# Minibinder variants against Immunity protein 21

The starting design is an 84-residue minibinder whose strands and loops sit against a helix and nearby loops of Immunity protein 21 from Micromonosporaceae. All structures are modeled, and every statement about binding is a prediction drawn from them, not a measurement.

Target, possibly one domain of the protein: MDVMTGFGGKQAWLAVAAAEPSAVIEALSLRDLGTVPWRDGLDLAHLTDDRVAVTPPLPGARGVSWVLAVGRRLMTPGPDVVALSTALRTEVQFFATHRVTELHRWQRAVDGELVRTFGYVGQTGDVTSWFGDPDPAERDAGLPGEFDPEEASVLVAERDVFRVAGAWSIDPTTLSGPAPGPLRLGAAD

Starting binder: MPIYKPFKLPFRDFPDNVVPLISEEGNYVAVVFKDPFIDLYSVDLYKLDKEIKDVASGEILYDKGGLTKEEAIKEAERLLEEVE

Co-folded model of the target and the binder:
């Protein structure tokens, strides 16, 4: 019996609406290694820089099923969510959080159109990227309605990444209970 | 000095830029990572769930960055000595 466990701390992941796991691996140009147990896939995604673990479709925000693709390798330089949303013909979101550098990022693209980008480095208090207007979940996290480059200070923490992910698709830290299927593993190189 | 059991990934060896150390009882893991943004290392200390024991879902108790690889490994050893 496989059990879902959560992820997201010090990690990077994609959320893809109404997708098939193998299609996500293909869009990321990864070698498909087949299925693995949940624990094994998450630890490979967390403890290596050449594996991405892809969930089965999971219920999430707006009554949509979401496929999550997680891997430390996704942290930098980060995936091209616009290109992925074009290739997959759907909504693609990206989230990253790295507590040591206090880096926090989220992005959203739909069918080839960038909808939102936010990037932040807490050590400097700098907003490192901005596109689009924050939605209610982002404003609840304390983001201003508009980015003013003369006003550099915004306070964003790792928990805010999880809050936005939960509002947009799935907060992956909350995953628990019987797994609806195994993880699918993609390899770089 | 602390006693560490081998920690193994399924299906492969750890990359050179990741060094995991596990406590004697297996309830804590310290993982040394190369930082993805700068040419230095960090160390994370995880408390593993008693039933599941995967690192990715473990509670992060401590992290510290800006270290050389050798410094991060020494910090990992120190942390594991303190928790057990």
């Amino acid at each position: 019996m496989d059990v879902m466990t959560g992820f997201g701390g010090k990690q990077a992941w994609l959320a893809v609406a109404a997708a098939e796991p193998s299609a996500v691996i293909e869009a990321l140009s990864l070698r498909d290694l087949g299925t693995v147990p949940w624990r094994d896939g998450l630890d490979l995604a967390h403890l290596t820089d050449d594996r991405v673990a892809v969930t089965p479709p999971l219920p999430g925000a707006r009554g949509v099923s979401w496929v999550l693709a997680v891997g430390r390798r996704l942290m930098t330089p980060g995936p091209d969510v616009v290109a992925l949303s074009t290739a997959l013909r759907t909504e693609v979101q990206f989230f990253a959080t790295h507590r040591v550098t206090e880096l926090h990022r989220w992005q959203r693209a739909v069918d080839g159109e960038l909808v939102r980008t936010f990037g932040y480095v807490g050590q400097t208090g700098d907003v490192t990227s901005w596109f689009g207007d924050p939605d209610p979940a982002e404003r609840d996290a304390g983001l201003p309605g508009e980015f003013d480059p003369e006003e550099a200070s915004v306070l964003v923490a790792e928990r805010d990444v999880f809050r936005v992910a939960g509002a947009w698709s799935i907060d992956p830290t909350t995953l628990s209970g019987p797994a609806p299927g195994p993880l699918r593993l993609g390899a770089a190189d | 000095m602390p006693i560490y059991k081998p920690f193994k990934l399924p299906f492969r060896d750890f990359p050179d830029n990741v060094v995991p150390l596990i406590s004697e009882e297996g309830n804590y893991v310290a993982v040394v990572f190369k930082d993805p943004f700068i040419d230095l290392y960090s160390v994370d200390l995880y408390k593993l769930d008693k039933e599941i024991k995967d690192v990715a879902s473990g509670e992060i108790l401590y992290d510290k960055g800006g270290l050389t690889k050798e410094e991060a490994i020494k910090e990992a050893e120190r942390l594991l000595e303190e928790v057990e």

Binder Phe14, Val18, Val31 and Phe33 gather around target Leu47, while the backbone of binder Val55 and Ala56 hydrogen-bonds to target Asp43. Binder Phe37 rests against target Met75, Thr76, His98 and Leu103. Below, residues belong to the binder unless marked as the target's.

## The strands facing target His46 and Leu47

Phe33 to Arg with Tyr46 to Asn ranks better and becomes the working design. Arg33 gives up packing against target Leu47 but hydrogen-bonds to the backbone and side chain of target His46, which Asn46 no longer reaches. These bonds, and new Tyr4 contacts with target Asp43 and Leu47, may outweigh repulsion from target Arg72.

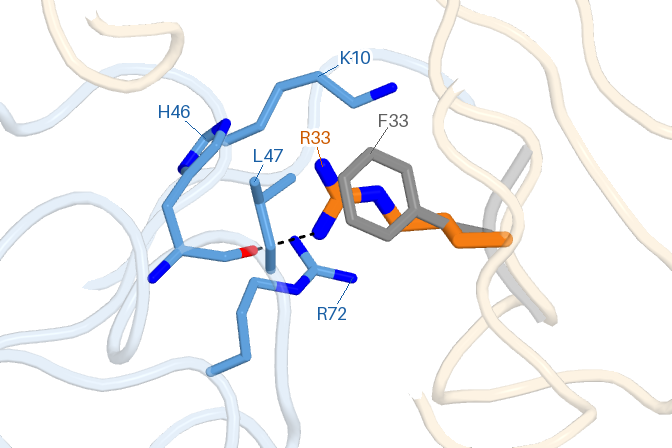
Phe33 to Arg near target His46, Leu47 and Arg72, with the old side chain gray, the new one orange and target residues blue. Here and below, any dashes link polar atoms that lie close in one sampled model; the text follows the consensus of the predictions, so the two can differ.

Val18 to Leu, Val31 to Lys and Asp44 to Trp together rank far worse. The model cannot place this binder reliably. Likely liabilities are a charge where the valines meet target Leu47 and the loss of Asp44's salt bridge to target Lys10.

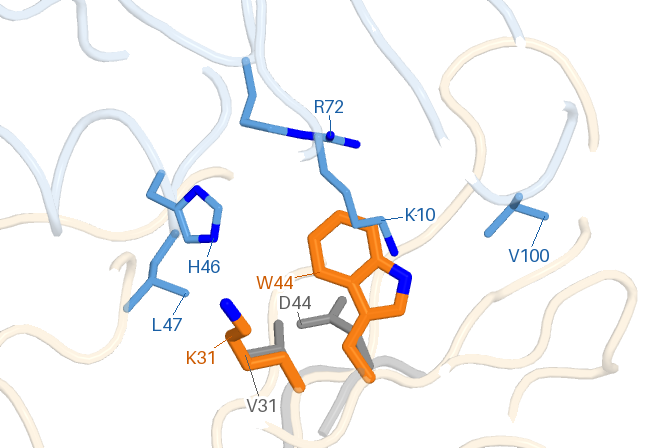
Asp44 to Trp and Val31 to Lys, overlaid on the earlier pose near target Lys10 and Leu47.

Val18 to Phe with Pro36 to Lys comes out far behind in the prediction, again with an uncertain placement. Phenylalanine may crowd target Leu47, while lysine replaces a rigid ring that lies against target Met75 and His98.

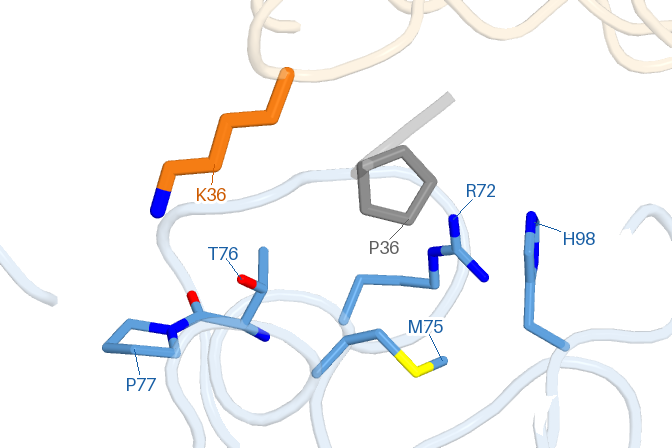
Pro36 to Lys, overlaid on the earlier pose near target Met75 and His98.

With Phe37 to Leu and Ile60 to Phe, predicted affinity is much lower, and no dependable arrangement emerges. Leucine may underfill the patch around target Met75 and Leu103, or Phe60 may fit poorly where isoleucine touches target Lys10.

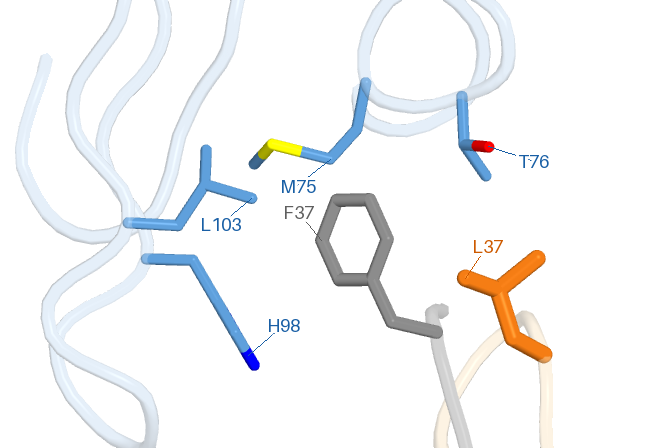
Phe37 to Leu, overlaid on the earlier pose near target Met75, Thr76, His98 and Leu103.

## The loop beside target Asp43

Asn46 to Tyr with Asp54 to Pro is predicted to stabilize the complex, and both mutations are kept. Tyr46 restores its hydrogen bond to target His46. Pro54 trades a hydrogen bond to target Thr5 for packing against target Thr5 and Leu42, and removes a negative charge near target Asp43, plausibly easing repulsion.

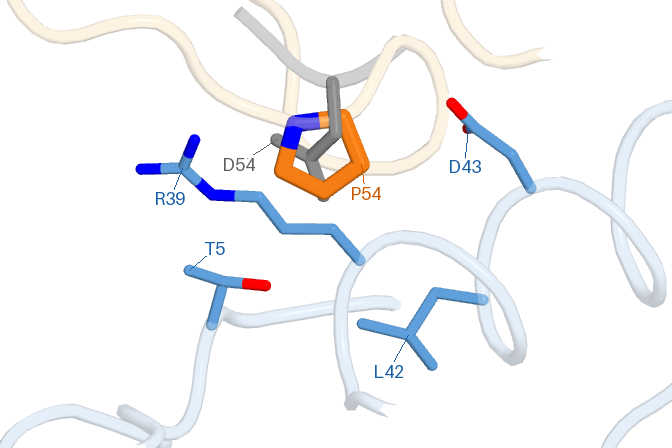
Asp54 to Pro near target Thr5, Arg39, Leu42 and Asp43.

Tyr46 to Gly with Val55 to Asn ranks far worse. Their respective hydrogen bonds to target His46 and Asp43 disappear, and Pro54 and Ala56 lose some packing. Because Val55 bonds through its backbone, its side chain may serve to hold the loop in shape.

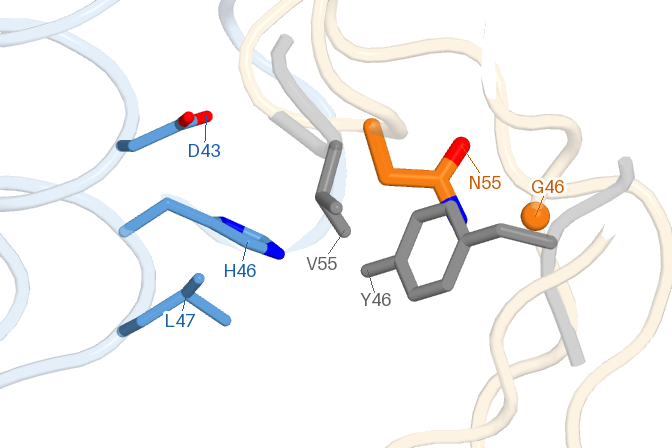
Val55 to Asn and Tyr46 to Gly near target Asp43, His46 and Leu47.

Pairing Asp44 to Gln with Val55 to Asn is predicted to be severely damaging. The binder's position is unresolved, but neutral glutamine cannot keep the salt bridge to target Lys10. Asn55 is suspect again, though neither variant isolates it.

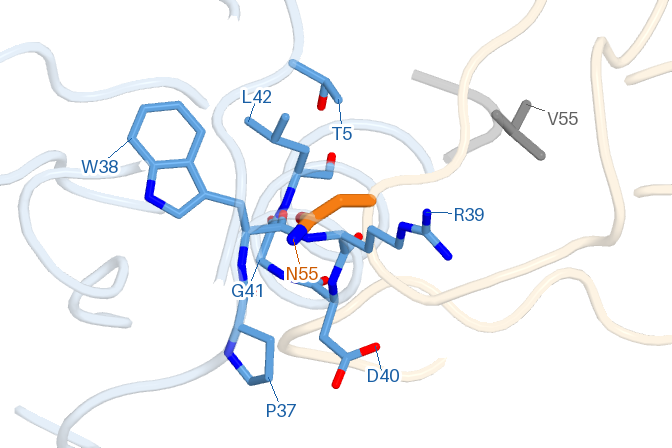
Val55 to Asn, overlaid on the earlier pose near target Arg39 and Leu42.

Asp35 to Glu with Ala56 to Val falls far behind in the prediction. Glu35 loses the hydrogen bond to target His98, and Phe37 also loses contact there. Val56 keeps its backbone bond but shifts its packing from target Leu42 to Leu47, suggesting little room for branching.

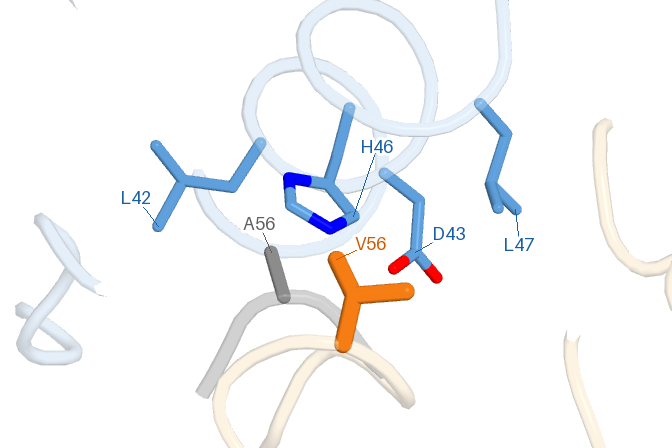
Ala56 to Val near target Leu42, Asp43, His46 and Leu47.

Arg33 to Leu with Val55 to Gln is predicted to destabilize the complex greatly. Leu33 only grazes target His46, losing arginine's hydrogen bonds. Gln55 bonds to target Asp43 through its side chain instead of its backbone, and Phe14 and Val31 come away from target Leu47, apparently loosening the hydrophobic center.

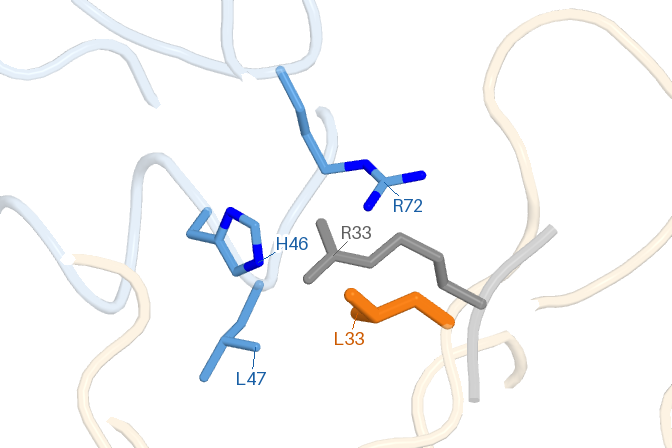
Arg33 to Leu near target His46, Leu47 and Arg72.

## The charged flanks at target Asp50 and Lys10

The variant combining Arg12 to His, Ala56 to Thr and Ile60 to Asp ranks worse. His12 replaces a salt bridge to target Asp50 with a hydrogen bond, and Thr56 loses the backbone bond to target Asp43. New salt bridges from Asp60 to target Lys10 and Arg99 seem insufficient to compensate.

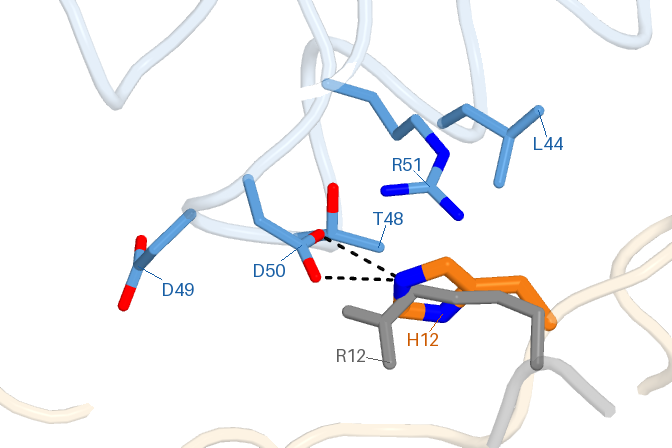
Arg12 to His near target Leu44, Thr48, Asp50 and Arg51.

Predicted affinity is higher with Arg12 to Tyr and Ser42 to Glu, and both enter the working design. Tyr12 hydrogen-bonds to target Asp50 and lies against target Arg51 without arginine's like charge. Where serine makes little contact, Glu42 forms salt bridges to target Lys10 and Arg72 and a hydrogen bond to target His98. Since His12 makes contacts much like Tyr12's, glutamate may contribute more, although the effects are not separated.

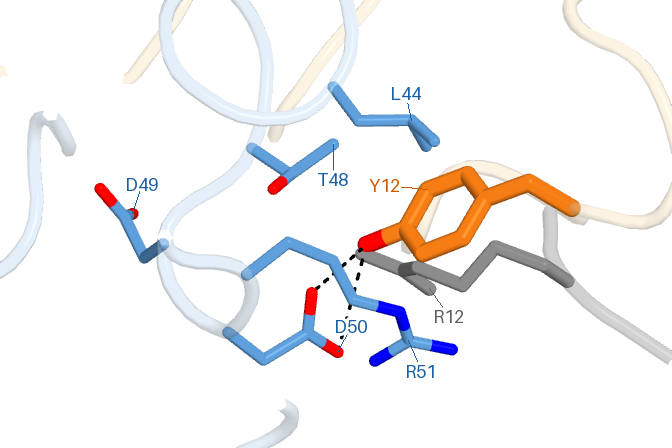
Arg12 to Tyr near target Leu44, Thr48, Asp50 and Arg51.

## The loops around the target helix

Leu9 to Ile, Asp35 to Ser and Pro54 to Ser come out ahead in the prediction and are carried forward. Ile9 adds packing against target Asp40, while Ser54 exchanges some of proline's packing for a hydrogen bond to target Asp43. Ser35 remains peripheral, but neighboring Pro36 and Phe37 gain contact with target Met75 and Thr101, respectively. Any of these gains could contribute.

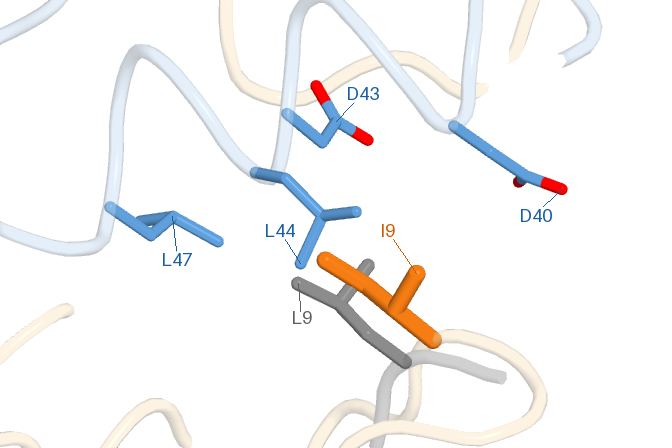
Leu9 to Ile near target Asp40, Asp43 and Leu44.

Arg33 to Gln, Ile52 to Gln and Ile60 to Leu are predicted to be tolerated, ranking about level, and the working design stays unchanged. Gln33 swaps a bond to the backbone of target His46 for bonds to target Arg72 and the backbone of target Leu47. Gln52 moves from target Thr5 to Val3 and Arg39, and Leu60 still touches target Arg99. The exchanges appear to balance.

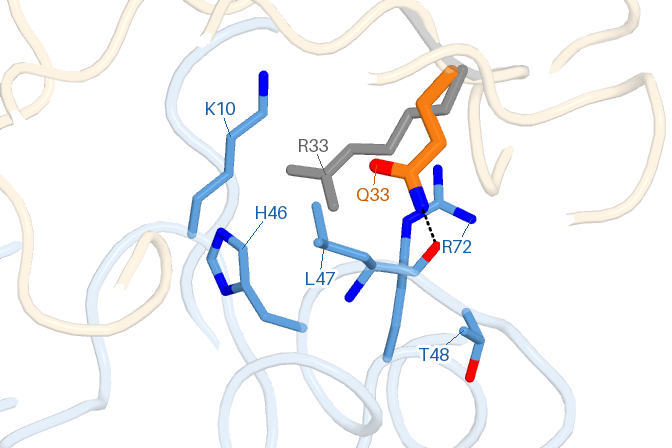
Arg33 to Gln near target His46, Leu47 and Arg72.

Ser54 to Lys with Ser57 to Tyr lowers predicted affinity. Lys54 gains a salt bridge to target Asp40, and Tyr57 bonds to the backbone of target Val3 and Arg39. However, Ser54's hydrogen bond is gone, and Ile9 and Pro10 leave target Asp40. The contacts alone do not explain why the losses prevail.

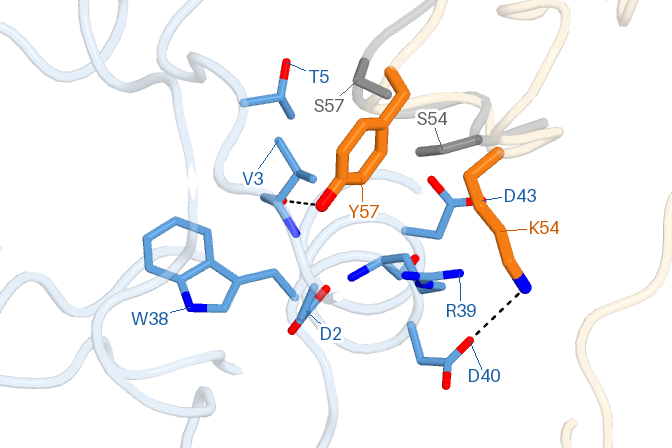
Ser57 to Tyr and Ser54 to Lys near target Val3, Arg39 and Asp40, with the old binder overlaid on the new pose.

Together, Phe7 to Leu, Phe14 to Asn and Ile52 to Lys rank worse. Lys52 still touches target Thr5, but neither Leu7 nor Asn14 holds a lasting contact. Losing the aromatic cover over target Leu47 is the likely cost.

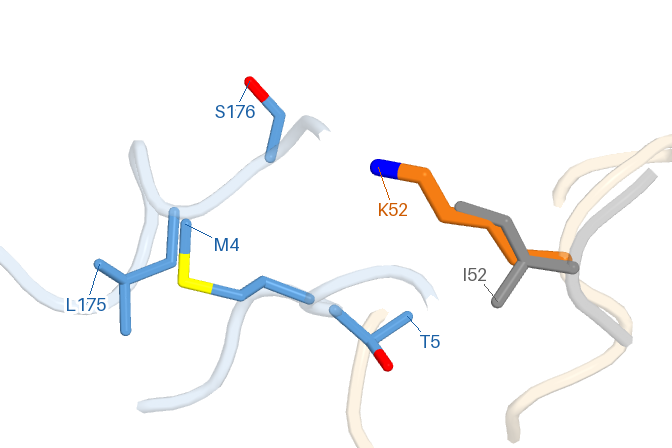
Ile52 to Lys near target Met4 and Thr5.

## The whole interface

The best design ranks far better than the start and has a confidently predicted interface. It carries Leu9 to Ile, Arg12 to Tyr, Phe33 to Arg, Asp35 to Ser, Ser42 to Glu and Asp54 to Ser.

Final binder: MPIYKPFKIPFYDFPDNVVPLISEEGNYVAVVRKSPFIDLYEVDLYKLDKEIKSVASGEILYDKGGLTKEEAIKEAERLLEEVE

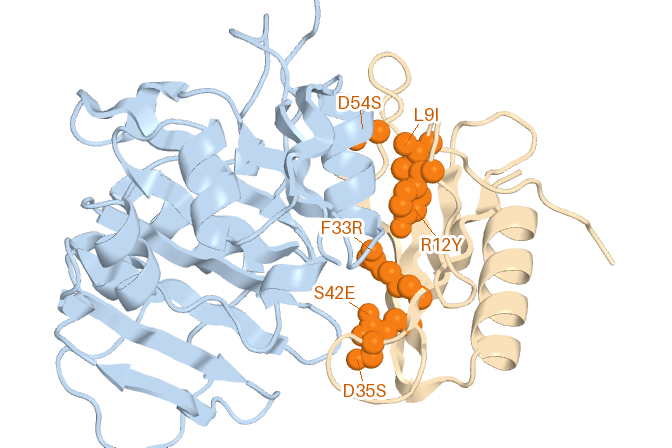
The final complex, with the target pale blue, the binder pale orange and side chains that differ from the start as orange spheres.

Because mutations come in groups, preferences at single positions are inferences. The predictions favor hydrophobic cover over target Leu47 from Phe7, Phe14 and Val31, with Pro36 and Phe37 against target Met75 and His98. They favor acidic residues at 42 and 44 facing target Lys10, hydrogen-bonding side chains at 33 and 46, and tyrosine at 12 beside target Asp50 and Arg51. Near target Asp43, they prefer a compact, uncharged residue at 54, followed by Val55 and Ala56 offering their backbone.

They disfavor polar replacements in the hydrophobic cover or at 55, branching at 56, and loss of the charge at 44. Extra salt bridges do not reliably pay for lost packing and hydrogen bonds along the target helix.